The binder, a nanobody, covered a mostly helical surface of a YCII-related domain-containing protein from Pseudomonadota. This patch mixed charged, polar and hydrophobic side chains and extended into neighboring loops and strands. All structures and binding effects described here were computed rather than measured, and may be mistaken.

Target sequence: MPWMVETYDKFDCAELRNRIRPAHLDYLEAHKGILLACGAKIDDEGKTASGGLYLLDLETREDAQSFIEQDPFYQEGLFARVFVTRWRKAYLNGFNTLNED

Starting nanobody sequence: DVQLVESGGGLVQPGGSLRLSCAASGRTSGLRITGWFRQAPGKEREFVVAIGLYGYTEDAVSLEGRFTISRDNAKNTVYLQINSLRPEDTAVYYCASGKPFPLEVEEMESYMDYWGQGTLVTVSS

Here is the predicted structure of the unmutated complex.
């Protein structure tokens, strides 16, 4: 049962985000098996990230919370807010997933 | 084990500056945040400032930017620069290190697993 995590960076932390980002990407790669999707929320010019969105194939809210708490972005003080919400798949990459468990 | 040793304390005049050092030794690879706390005579220990591995810093709001933390990863040492010293800054200053940043700064002390013995800063009145 998927979970959505939405994160919000602290104000004026773009350089901090860039310094942590290599470790964050390593963390994502190590857990790619449970990532239905993830990415940065960016401005219209595509230049500045302000948070992230993660769609996680995990069983419980607690598992999703644990996942985001182990993200280097979280651990190094980047996030001001983190929201964990149960998410129902409908379409992924253009494929209807409504009949999947 | 982890050992934290503070140095650089002493007697200074009001308006002066001082730099404290915190050298970490032992099994330091698991340490995430390092910070400074202080305890004035007759008062409870209070949070001053902390720094993460990637340079994020969290300051106590009441200190108004007079305290600057920095890190030298090659020396495994964290520094506290104290400027515009006032008599009320007189305290024992403690270095502490431990877990990743809490979401709420009020939890900072509970995230510290290791503590130094402290170094005294006295600002003459």
């Amino acid at each position: 049962m998927p979970w959505m995590v939405e994160t919000y960076d602290k104000f004026d932390c773009a350089e901090l985000r860039n310094r942590i980002r290599p470790a964050h990407l390593d963390y994502l790669e190590a857990h790619k098996g449970i990532l239905l999707a993830c990415g940065a929320k960016i401005d219209d010019e595509g230049k500045t990230a302000s948070g992230g969105l993660y769609l996680l194939d995990l069983e419980t809210r607690e598992d999703a919370q644990s996942f985001i708490e182990q993200d280097p972005f979280y651990q190094e003080g980047l996030f001001a807010r983190v929201f964990v919400t149960r998410w129902r798949k409908a379409y992924l990459n253009g494929f209807n997933t409504l009949n999947e468990d | 084990d982890v050992q934290l040793v503070e140095s650089g304390g002493g007697l200074v005049q009001p308006g002066g500056s001082l730099r404290l050092s915190c050298a970490a030794s032992g099994r330091t690879s698991g340490l995430r945040i390092t910070g400074w706390f202080r305890q004035a005579p007759g008062k409870e220990r209070e949070f001053v400032v902390a720094i993460g591995l990637y340079g994020y810093t969290e300051d106590a709001v009441s200190l108004e930017g007079r305290f600057t933390i920095s890190r030298d990863n090659a020396k495994n040492t964290v520094y506290l620069q104290i400027n515009s010293l006032r008599p009320e800054d007189t305290a024992v200053y403690y270095c502490a290190s431990g877990k990743p940043f809490p979401l709420e700064v009020e939890e900072m002390e509970s995230y510290m697993d290791y503590w130094g013995q402290g170094t005294l800063v006295t600002v003459s009145s």

In the starting model, the nanobody's CDR2 loop lay against target Lys10, Leu16, Arg19, Ile20, Glu76 and Gly77, while CDR1 and CDR3 converged on the stretch from Gln75 to Gly77. Each mutant carried one new substitution and was compared with the running best, initially the starting design.

## Mutant 1: Y56D

Y56D put aspartate in place of CDR2 Tyr56, which hydrogen-bonded to target Lys10 and rested against Lys10, Leu16 and Gly77. Predicted affinity fell sharply, and no reliable pose emerged. Although aspartate can pair with lysine, its short, charged side chain probably could not replace the ring's packing.

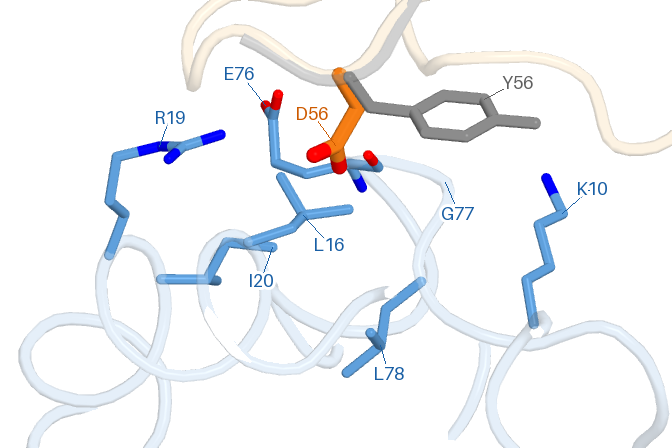
Y56D overlaid on the earlier pose, with the old side chain gray, the new one orange and target residues, including Lys10, Leu16 and Gly77, blue. Only one of the repeated predictions is pictured each time, with dashes for its possible hydrogen bonds; the description keeps to bonds found in a majority of the models.

## Mutant 2: L103R

L103R placed arginine in CDR3, where Leu103 grazed target Tyr74, Phe79 and Ala80. The calculation strongly disfavored this mutant and left its position on the target uncertain. A long, charged side chain was probably a poor match for this largely hydrophobic patch.

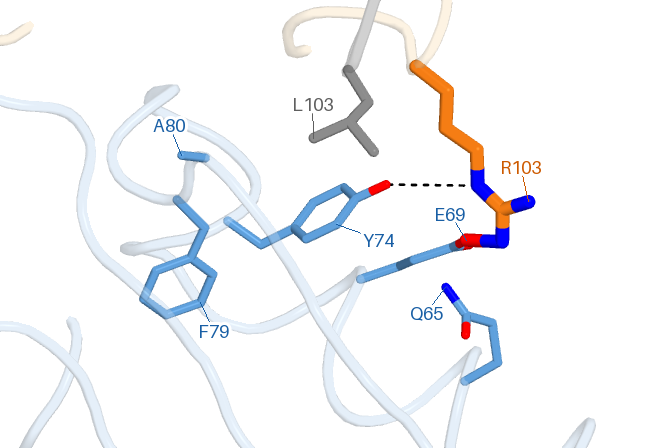
L103R with target Tyr74, Phe79 and Ala80.

## Mutant 3: Y56V

Y56V exchanged the binder ring lying against target Lys10, Leu16 and Gly77 for valine. The mutant was predicted to bind much worse. Its contacts could not be assigned, but valine cannot form a side-chain hydrogen bond and was presumably too short to cover the same surface.

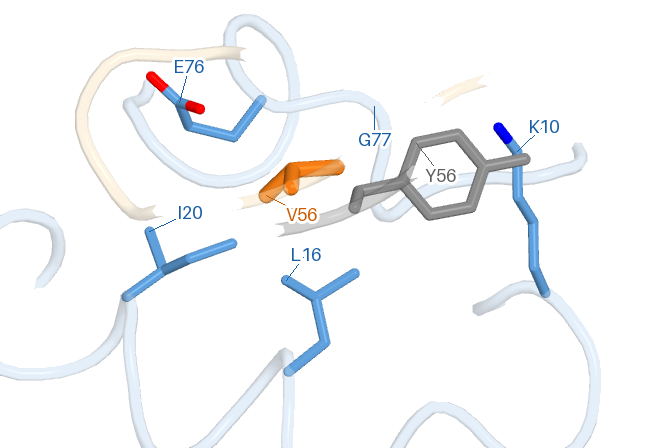
Y56V with target Lys10, Leu16 and Gly77.

## Mutant 4: Y56L

Y56L substituted leucine for the same tyrosine, the hydrogen-bond partner of target Lys10. Predicted affinity was lower, and the pose was unresolved. The loss was smaller than with valine or aspartate, suggesting that a larger hydrophobic side chain recovered part of the packing.

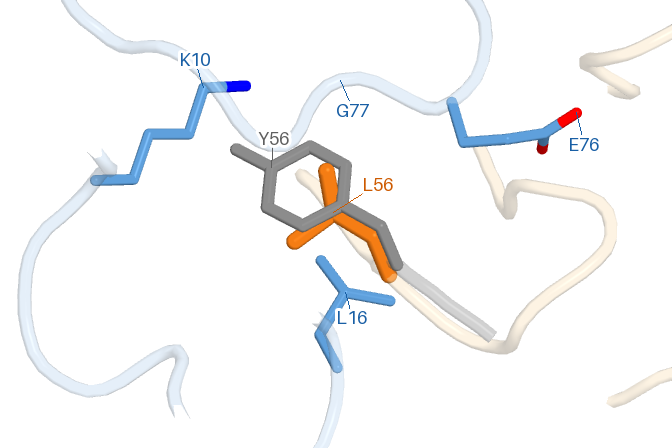
Y56L with target Lys10, Leu16, Glu76 and Gly77.

## Mutant 5: R32H

R32H introduced histidine in CDR1, where Arg32 packed against and hydrogen-bonded to target Gln75 and formed a salt bridge with Glu76. Predicted affinity was essentially unchanged, and arginine was retained. His32 only brushed those two residues, so the arginine's polar contacts may have offered little net gain over interactions with water.

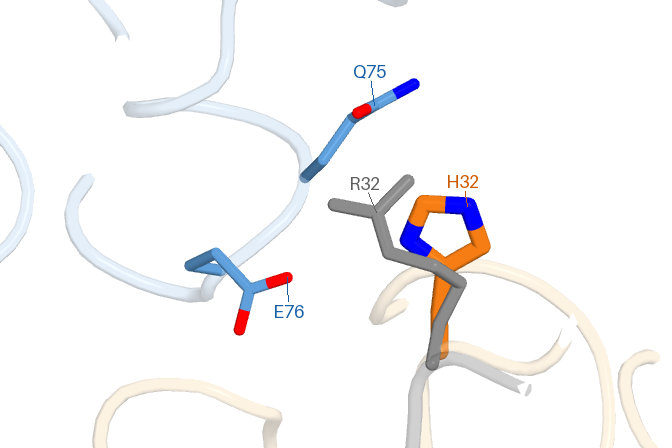
R32H with target Gln75 and Glu76.

## Mutant 6: G55N

G55N added a side chain at CDR2 Gly55, which lightly touched target Leu16 and Arg19. Predicted affinity rose, and the mutant became the running best. Asn55 made only glancing contact with Arg19, so the contacts did not explain the gain; an effect on loop conformation was one possibility.

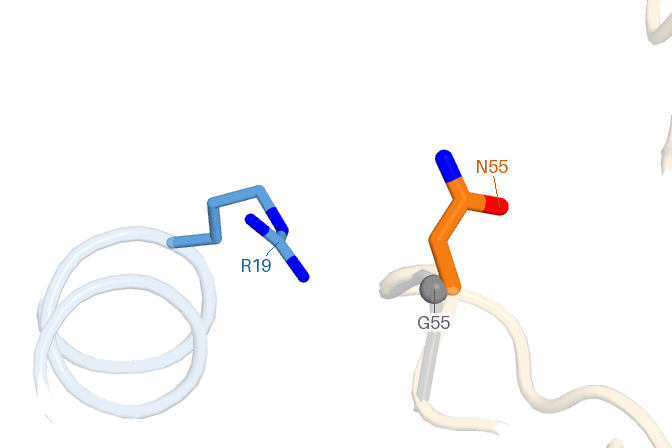
G55N with target Arg19.

## Mutant 7: Y54F

Y54F removed the hydroxyl from CDR2 Tyr54, which lay against target Arg19, Ile20 and Glu76 and made a backbone hydrogen bond to Arg19. Predicted affinity dropped steeply, with no dependable model of the complex. Because phenylalanine preserves the ring and backbone, the hydroxyl appeared important, although the contacts did not reveal why.

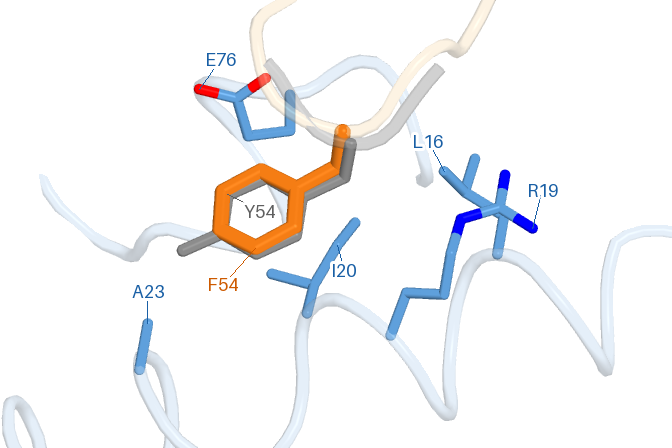
Y54F with target Arg19, Ile20 and Glu76.

## Mutant 8: F101I

F101I put isoleucine at CDR3 Phe101, which packed against target Glu76 and Gly77 and shared a backbone-to-backbone hydrogen bond with Gln75. The mutant was predicted to bind far worse and could not be placed reliably. A flat ring may have fitted this stretch better than a branched side chain, helping to align the backbones.

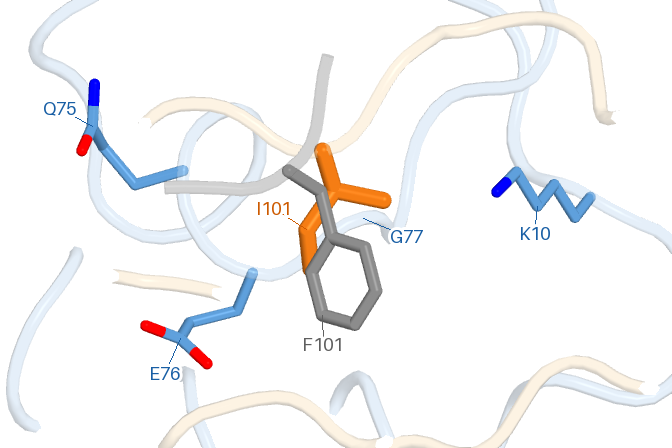
F101I with target Gln75, Glu76 and Gly77.

## Mutant 9: L53I

L53I shifted the side-chain branch of CDR2 Leu53, which met target Glu76 through packing and a backbone hydrogen bond. The calculation disfavored the substitution and gave no trustworthy pose. Branching next to the backbone may have disturbed the local loop geometry.

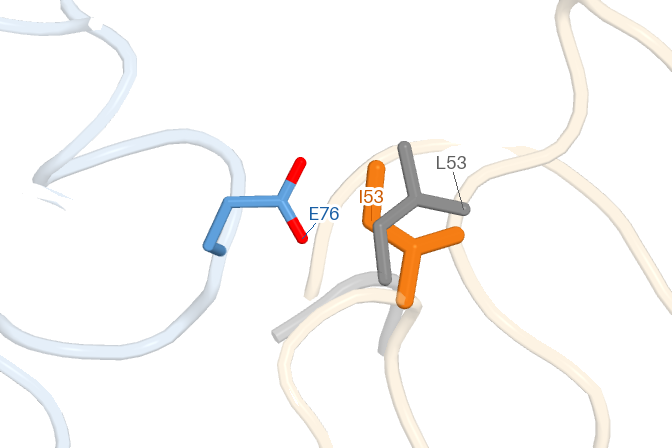
L53I with target Glu76.

## Mutant 10: Y56F

Y56F deleted the hydroxyl of binder Tyr56, the residue hydrogen-bonded to target Lys10 and packed against Leu16 and Gly77. Predicted affinity fell, and the binding geometry was uncertain. Like leucine, phenylalanine cost less than the smaller replacements, suggesting that both bulk and the hydroxyl contributed.

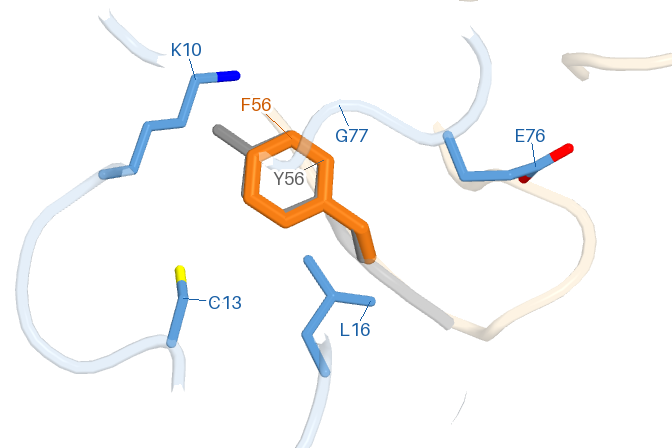
Y56F with target Lys10, Leu16 and Gly77.

## Mutant 11: K99T

K99T placed threonine at CDR3 Lys99, which had no persistent target contact. The mutant was predicted to bind better and became the running best, with G55N retained. Thr99 hydrogen-bonded to target Gln75 and binder Pro100 gained packing against Tyr74, although binder Glu58 lost its salt bridge to Lys10. The shorter, neutral side chain may have let CDR3 settle against the target.

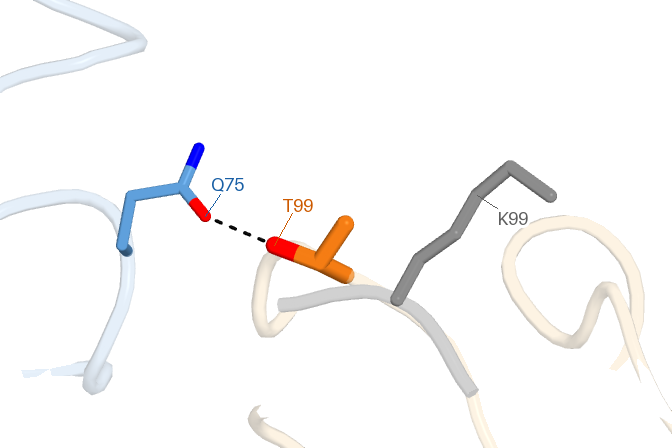
K99T with target Gln75.

## Mutant 12: L103I

L103I put isoleucine at binder Leu103, which by now packed against target Tyr74 and Phe79. Predicted affinity stayed about level, and leucine was kept. Ile103 packed only against Tyr74, and binder Tyr56 lost its packing with target Gly77. This position apparently tolerated a different hydrophobic shape far more readily than arginine.

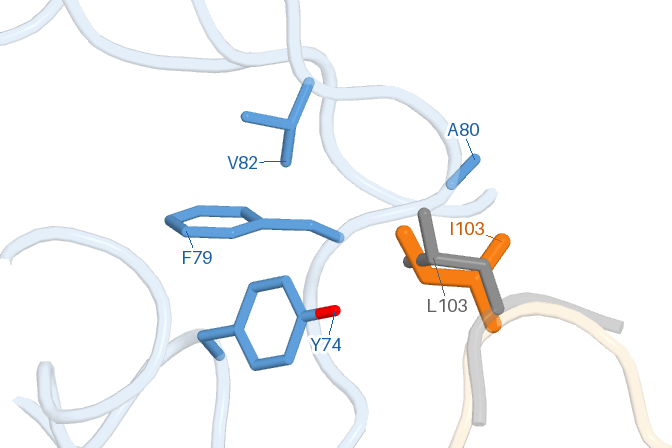
L103I with target Tyr74, Phe79, Ala80 and Val82.

## Mutant 13: T99L

T99L replaced binder Thr99, hydrogen-bonded to target Gln75, with leucine. Predicted affinity was far lower, and no convincing pose was found. Leucine lacks a hydroxyl, and its nonpolar bulk may also have crowded a position better suited to a small polar residue.

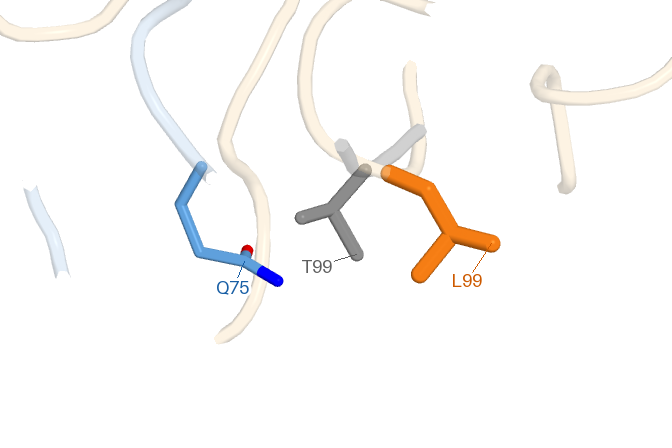
T99L overlaid on the earlier pose, with target Gln75.

## Mutant 14: P100S

P100S introduced serine at CDR3 Pro100, which rested against target Tyr74 and Gln75. The calculation favored this substitution, and it joined G55N and K99T in the running best. Ser100 packed against Gln75 alone, binder Glu58 regained its salt bridge to target Lys10, and binder Thr99 lost its hydrogen bond to Gln75. Releasing proline's backbone constraint may have allowed a better overall fit, in which the Thr99 bond was dispensable.

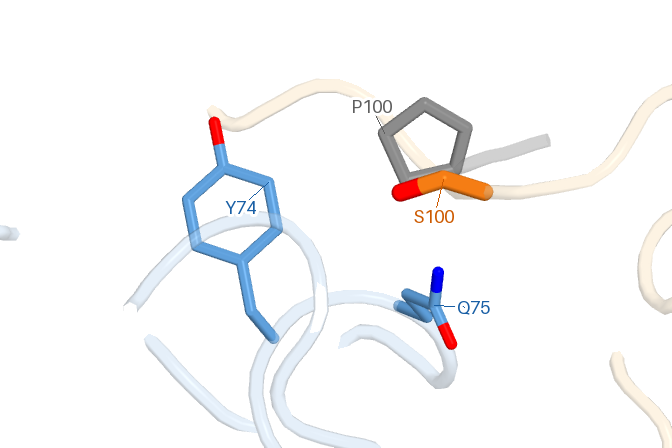
P100S with target Tyr74 and Gln75.

## Mutant 15: E109R

E109R reversed the charge of CDR3 Glu109, which made no lasting contact with the target. Predicted affinity hardly moved, and the substitution was not carried forward. Arg109 likewise did not engage the target, which probably explained the indifference to charge.

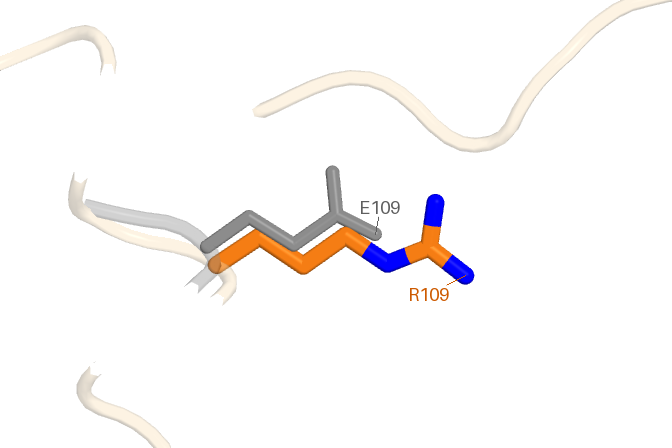
E109R, with no target residue near enough to be drawn.

## Mutant 16: S100K

S100K exchanged binder Ser100, which lay against target Gln75, for lysine. The mutant was strongly disfavored by the calculation. Lys100 kept the Gln75 packing and formed a salt bridge with target Glu69, but binder Leu103 lost its packing against target Val82. Accommodating the long side chain may have shifted CDR3 at a cost the new charge pair could not repay.

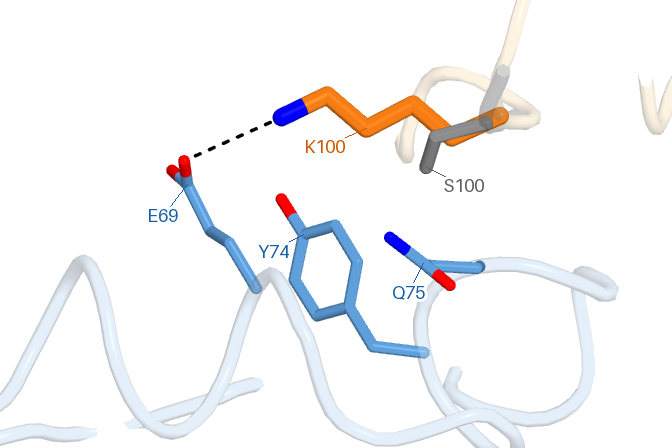
S100K with target Glu69, Tyr74 and Gln75.

## Mutant 17: L53M

L53M substituted methionine for binder Leu53, which packed against target Glu76 and made a backbone hydrogen bond to it. The mutant was predicted to bind about equally well, leaving the running best unchanged. Met53 preserved both interactions, perhaps because methionine, like leucine and unlike isoleucine, has no branch next to the backbone.

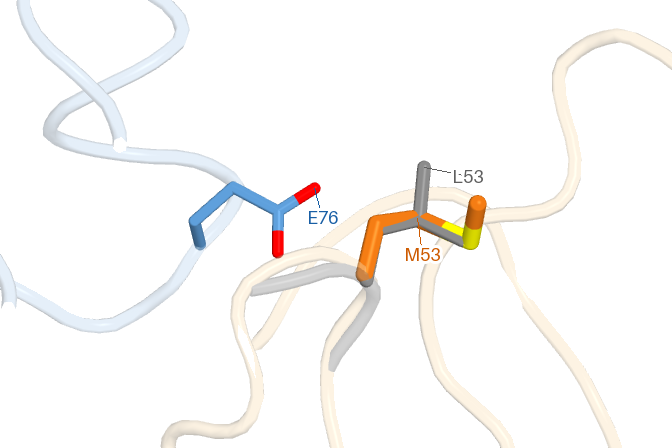
L53M with target Glu76.

## The final design and the target's preferences

The best design overall was mutant 14, carrying G55N, K99T and P100S. Its predicted affinity was far higher than that of the starting nanobody, and its interface was modelled with moderate confidence.

Final nanobody sequence: DVQLVESGGGLVQPGGSLRLSCAASGRTSGLRITGWFRQAPGKEREFVVAIGLYNYTEDAVSLEGRFTISRDNAKNTVYLQINSLRPEDTAVYYCASGTSFPLEVEEMESYMDYWGQGTLVTVSS

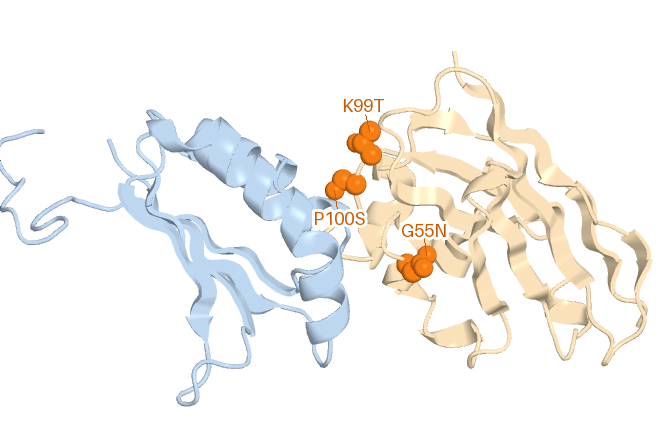
The final complex, with the target pale blue, the binder pale orange and the side chains that differ from the start as orange spheres.

The predictions favored an interface built on three aromatic binder residues: Tyr54 against target Arg19, Ile20 and Glu76; Tyr56 against Lys10, Leu16 and Gly77; and Phe101 along Gln75 to Gly77. Both tyrosines were preferred to phenylalanine. Around this core, the calculation favored asparagine over glycine at binder position 55, and small polar residues, threonine and serine, at 99 and 100 near target Gln75. It accepted leucine or methionine at 53, against Glu76, and leucine or isoleucine at 103, beside Tyr74.

The changes to avoid, according to the predictions, were loss of an aromatic ring or tyrosine hydroxyl from the core, isoleucine at 53, leucine at 99, and long, positively charged side chains at 100 or 103. Salt bridges alone were a poor guide to predicted affinity: the one made by binder Arg32 could be lost with little effect, and the one gained by Lys100 accompanied a large fall.